User: A tyrosine on one of the target's strands lies in the middle of this site, close to a tryptophan and a loop rich in lysine and arginine. The target is an ASCH domain-containing protein from an unclassified Arthrobacter, and the binder is an 84-residue minibinder.

Target: MTYYTGSQAAAGQGGVLISIRTRFVRAILDGSKTFELRRKVPRHAAGLDIIVYSSGGDKAIVARAKVSEVATGTPEAIWNQFEIHLGVTRKEFDDYFLGAEVAHALKLENVTASQRPVPLTELRTDHGLEPPQSWRYLQADSYARLLATVNEDHSSH

Starting binder: EEISEEEYEEQQRLRKEVRKEARELFKKPKLDSSDKEKLRKIVRKLMKRGYTEMQIMNELQGKDNLPEYGVDAILDFIEEEEKQ

Here is the predicted structure of the unmutated complex.
């Protein structure tokens, strides 16, 4: 019998489930917000695929995107470089980074609205997943199943 | 990469142990110094076996989400170990 381990050093090929407030998801989808802000990110976030859970209003997975680059710096440096692309007011930005020495701005590209949103109840019952507070990795099989559902034609199969 | 059946079963036992220990650590609202050291040792043990950041996070979170302090600590400990 042959056994394979998870010890290979290959770059992660899975995806990330990220929670974003509905207001900001709408700005991402209309193109007015092209950078997503976080205090902590996956260490190799550039190049990762993300599945977007819209928290608050939609309570559903509604989009996917690719992180094409990550900018890292002090909050002030990030604001000065990217402010018009952040989709937040200065007050919202300052509140989010209060006390933080480091900020990350994730550039989002290939933003695609899901043809069939995945409501919270379906995420829990059919995928066994709870939306994260910020973000979480998805195991390869969970990511593949969820991605297949997101790309469905809106029919049940 | 192929491994023996005995090595595979030992790895499965390790995975069960680290998951159980991590779940106990994350029941608390935060980690004290002793808890942090336990978590650091778990992370180091997994990294020595070649786990990537994604594999470590997935192993320790399982079905449930990690608390934010847990994510932060794991990322810090991975960075520490890579610098050693």

Model: That tyrosine is the target's Y137, and the tryptophan is W135. All the structures and outcomes here are model predictions, untested by experiment. Each trial is compared with the best binder so far, the working design.

User: The first trial makes two changes to the binder, Y8H and D72E. Y8, in helix 1, has no steady contact, while D72, in helix 4, rests against the target's K40. Does the variant hold on as well as before?

Model: Yes, about as well, the predictions say, and the working design stays. H8 makes no steady contact either, and E72 still meets K40, so either acid seems to suit that lysine.

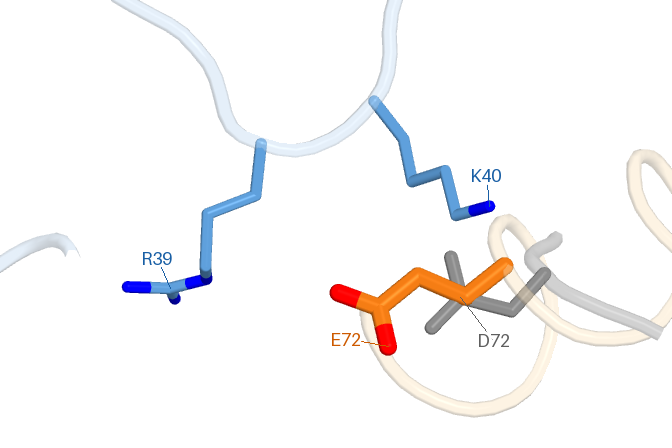
D72E beside the target's R39 and K40, with the old side chain gray, the new one orange and target residues blue. The close-ups each come from a single predicted structure, whose polar contacts are dashed; the discussion ignores those that don't recur across predictions.

User: G50L replaces a loop glycine with no lasting target contact. Is it likely to gain or lose affinity?

Model: Likely to lose a great deal, and no reliable bound structure emerges. Lost contacts cannot explain it, but the loop may need a backbone shape that glycine adopts more easily than leucine.

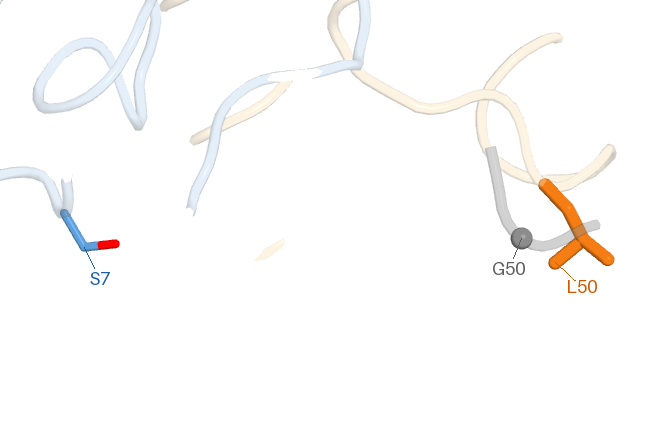
G50L near the target's S7.

User: E53, in helix 3, lies against the target's R43 and Y137, hydrogen bonding to the R43 backbone and to Y137. Does E53D favour binding or disfavour it?

Model: It disfavours it in the model. D53 touches R43 and forms a salt bridge with it, but loses the hydrogen bonds and the Y137 contact. Aspartate has the same charge but probably too little reach.

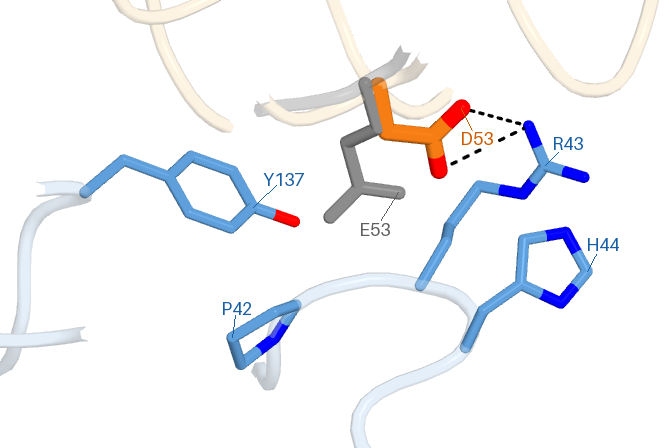
E53D among the target's P42, R43, H44 and Y137.

User: Now E53D comes with Y51R, at a loop position that has no steady contact. Does this variant gain or lose affinity?

Model: It loses predicted affinity. R51 finds no steady partner, and D53 again engages only R43. The shorter acid is probably enough to explain the loss.

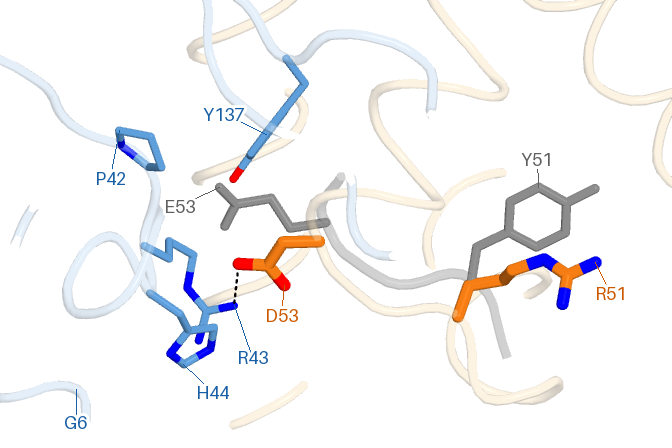
E53D and Y51R with the target's G6, P42, R43, H44 and Y137.

User: N58, in helix 3, sits against the target's Y137 and Q139. Is N58L a gain or a loss for binding?

Model: Seemingly a gain, by prediction, and it joins the working design. L58 keeps those neighbours and also reaches the target's L138. A nonpolar side chain probably covers this stretch of strand better than an amide.

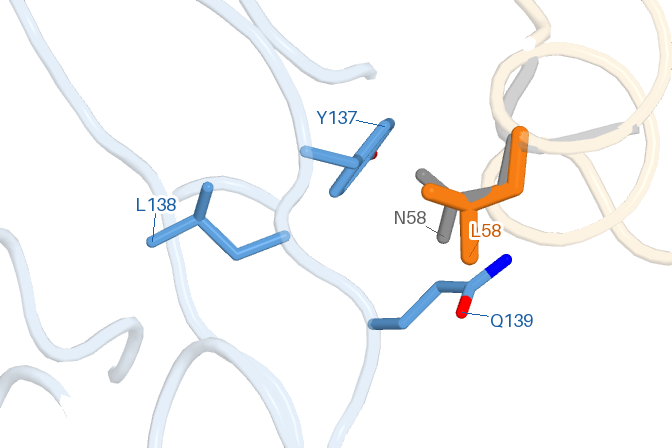
N58L against the target's Y137, L138 and Q139.

User: Next are Q11M and L58P. Q11, in helix 1, only grazes the target's T5, while L58 covers Y137 through Q139. Is this an improvement?

Model: No, a large predicted regression, with no dependable docked arrangement. Proline in mid-helix is the likelier culprit, since it disrupts backbone hydrogen bonding, though the two changes are not separated.

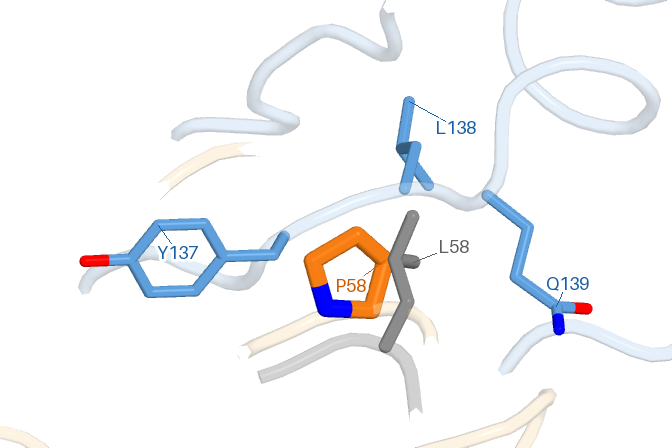
L58P beside the target's Y137, L138 and Q139.

User: S4, near the binder's N-terminus, brushes the target's Y3. Does S4T hold on as well as before?

Model: Yes, just as well in the model, so the working design stands. Threonine also just brushes Y3, and its extra methyl group apparently adds little.

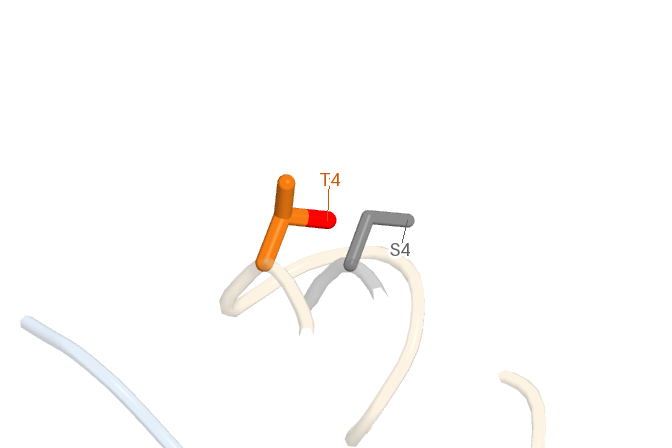
S4T, with no target residue close enough to be drawn.

User: In helix 4, L75 nestles against the target's R43 and W135, and I78 against R43. Are L75F and I78M together likely to gain or lose affinity?

Model: Likely to lose it. Both new side chains keep the old partners, but the binder's V71 leaves W135, and the salt bridge to K40 shifts from D76 to D72. The phenyl ring may nudge the helix, although either change could be responsible.

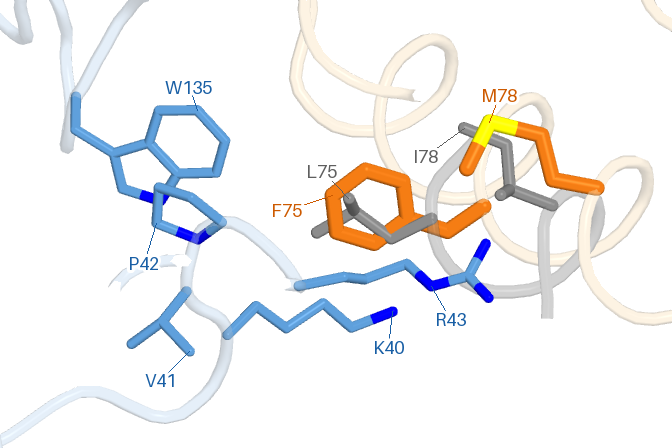
L75F and I78M near the target's K40, R43 and W135.

User: L58 covers the target's Y137 through Q139, and E68, in helix 4, hydrogen bonds through its backbone to the target's Q133. Do L58Y and E68L favour binding or disfavour it?

Model: The pair is predicted to disfavour it. Y58 keeps the packing and adds hydrogen bonds to the L138 and Q139 backbone, while L68 keeps the bond to Q133. These contacts don't account for the loss, and neither change can be singled out.

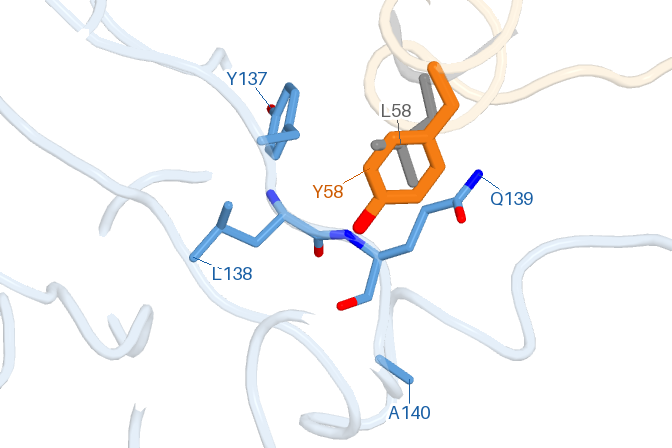
L58Y along the target's Y137, L138, Q139 and A140.

User: M54, early in helix 3, leans on the target's Y137, and V71, in helix 4, on W135. With M54L and V71L, is affinity gained or lost?

Model: Lost, according to the model. Each leucine keeps its aromatic partner, but the binder's E2 and I3 lose contacts with the target's N-terminal stretch. The new shapes may shift how the binder sits, though which one matters is unclear.

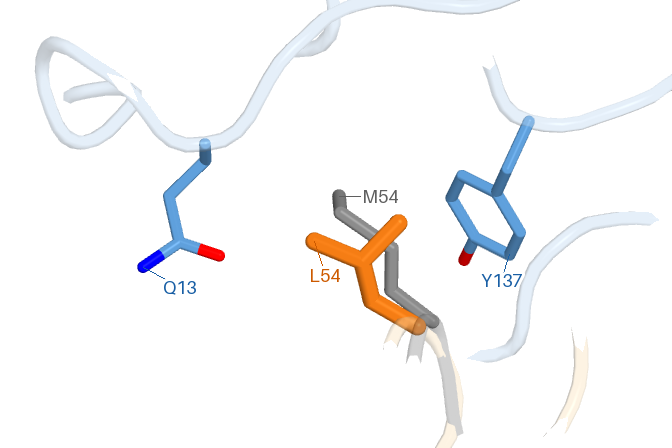
M54L near the target's Q13 and Y137.

User: The binder's loop residue N65 touches the target's P132 and hydrogen bonds to R136 and the backbone of E130 and P131. L75 lies on R43 and W135. Are N65H and L75W a gain or a loss?

Model: Seemingly a loss of predicted affinity. H65 merely touches R136. W75 spreads over the target's K40, V41, P42 and W135 and hydrogen bonds to Y137. Meanwhile the binder's E53 leaves Y137 and picks up the target's H44, and V71 leaves W135. The large ring may be displacing its neighbours.

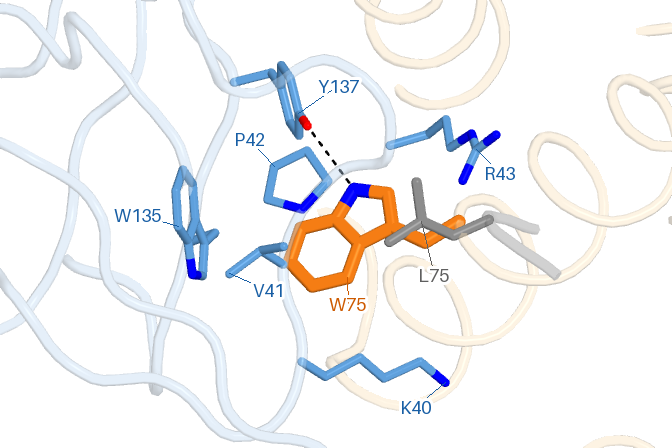
L75W among the target's K40, V41, P42, R43, W135 and Y137.

User: Does N65H alone, replacing that same hydrogen-bonding asparagine, improve binding?

Model: No; predicted binding is neither better nor worse, and the change is not kept. H65 rests on the target's E130 and P132 and bonds to the Q133 backbone. Asparagine's bonds thus seem replaceable, which points to L75W as the main trouble in the previous trial.

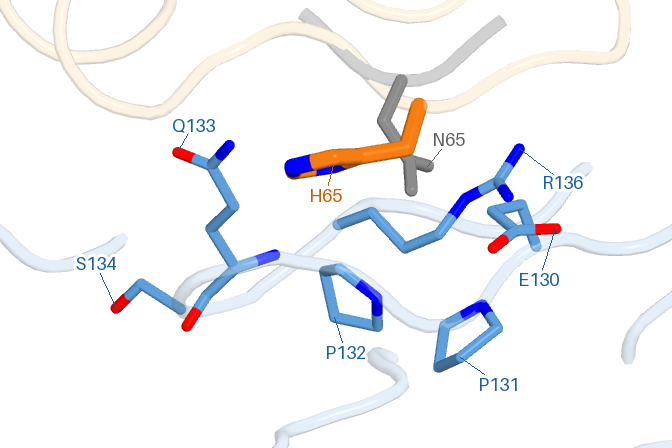
N65H beside the target's E130 through S134 and R136.

User: With L75I, at the position touching the target's R43 and W135, does the binder hold on as well as before?

Model: Yes, it is expected to do about as well, and leucine stays. I75 keeps those partners and also touches the target's K40. The spot seems to suit a medium aliphatic side chain better than an aromatic one.

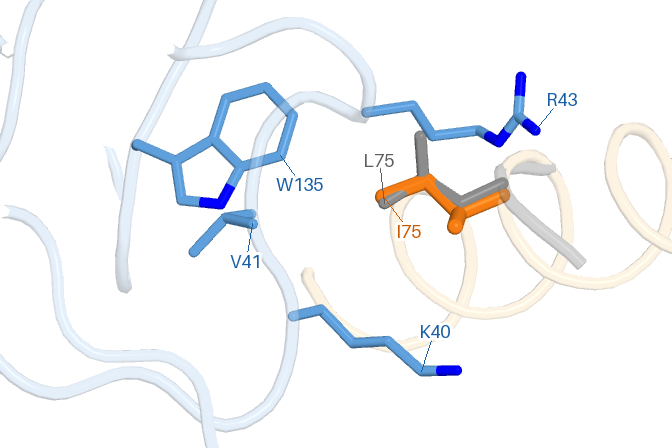
L75I with the target's K40, V41, R43 and W135.

User: V71E replaces the valine lying against the target's W135. Is affinity likely to rise or fall?

Model: Likely to fall sharply, with no trustworthy complex predicted. Pressing a charge against the tryptophan probably costs both a hydrophobic contact and the water around the carboxylate.

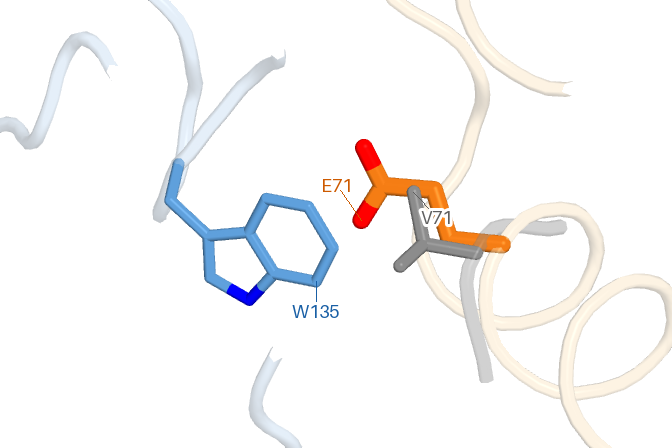
V71E next to the target's W135.

User: In the working design, E53 contacts the target's P42, R43 and Y137, with hydrogen bonds to the latter two and a salt bridge to R43. E68 bonds through its backbone to Q133. Do E53I and E68D favour binding or disfavour it?

Model: They strongly disfavour it in the model, which finds no convincing way to dock the variant. Isoleucine can make none of glutamate's polar side-chain bonds, a plausible cause given E53D, but E68D may contribute.

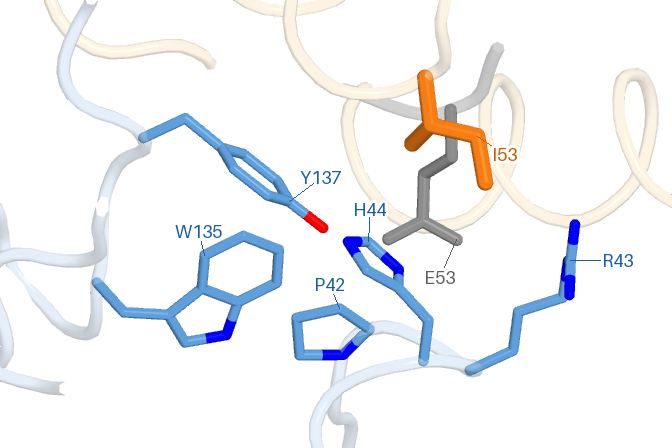
E53I among the target's P42, R43, H44, W135 and Y137.

User: M54 leans on the target's Y137, and N65 bonds to E130, P131 and R136 while touching P132. Do M54P and N65S gain or lose affinity?

Model: They gain a great deal of predicted affinity, and both enter the working design. P54 still meets Y137. S65 rests on P132 and R136 without asparagine's hydrogen bonds, and the binder's E68 now settles against the target's Q133 and S134. Proline is tolerated in a helix's first turn and may stiffen it, while the smaller serine may let helix 4 approach. Neither is tried alone, so the credit belongs to the pair.

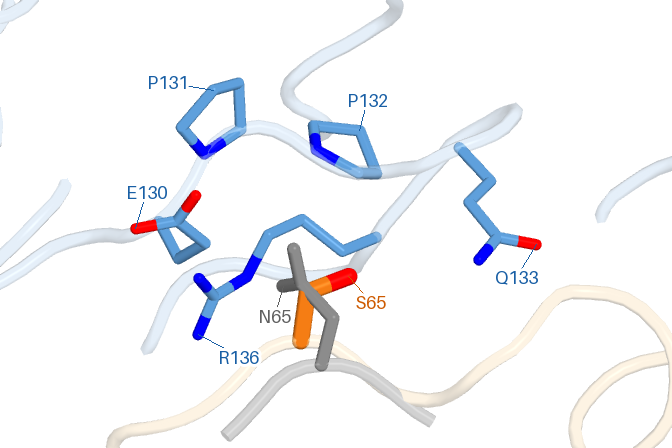
N65S beside the target's E130 through Q133 and R136.

User: The binder's I3 forms a backbone-to-backbone hydrogen bond with the target's Y3 and lies along Y3, Y4 and T5, while S4 grazes Y3. Are I3L and S4T a gain or a loss?

Model: Seemingly neither; the prediction is a wash, and they are not kept. L3 and T4 only skim the target's N-terminal stretch, and the binder's E2 leaves the target's T2. Those contacts apparently contribute little.

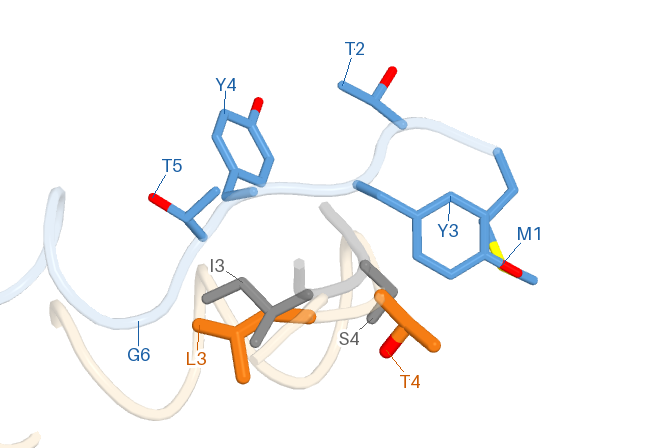
I3L and S4T alongside the target's M1 through G6.

User: Which design comes out best overall?

Model: The one carrying M54P, N58L and N65S. It is predicted to bind far better than the start, with a confidently modelled interface.

Final binder: EEISEEEYEEQQRLRKEVRKEARELFKKPKLDSSDKEKLRKIVRKLMKRGYTEPQIMLELQGKDSLPEYGVDAILDFIEEEEKQ

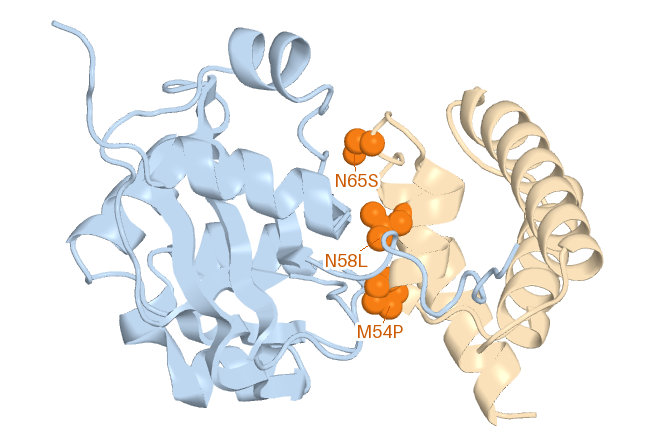
The final complex, with the target pale blue, the binder pale orange and the side chains that differ from the start as orange spheres.

User: What does this target want from a binder?

Model: The predictions favour helices 3 and 4 covering the target's strand from W135 to Q139 and the neighbouring K40 and R43. On helix 3, they favour a glutamate at 53, long enough to link R43 with Y137, and leucine at 58 over Y137 through Q139. Proline at 54 does best together with a small serine at 65, beside the target's P132 and R136.

On helix 4, they favour a small hydrophobic residue at 71 and leucine or isoleucine at 75, both against W135. The acids at 68, 76 and 82 pair with the target's R39, K40 and R43 in the final model, though their individual worth is not isolated. Conservative changes at binder positions 3, 4 and 72 seem to matter little.

The predictions argue against replacing the binder's G50 with leucine, shortening E53 or putting a charge at 71. Less certainly, since other changes accompany them, they also disfavour a nonpolar residue at 53, proline at 58 and aromatic rings at 58 or 75, even when those rings add contacts.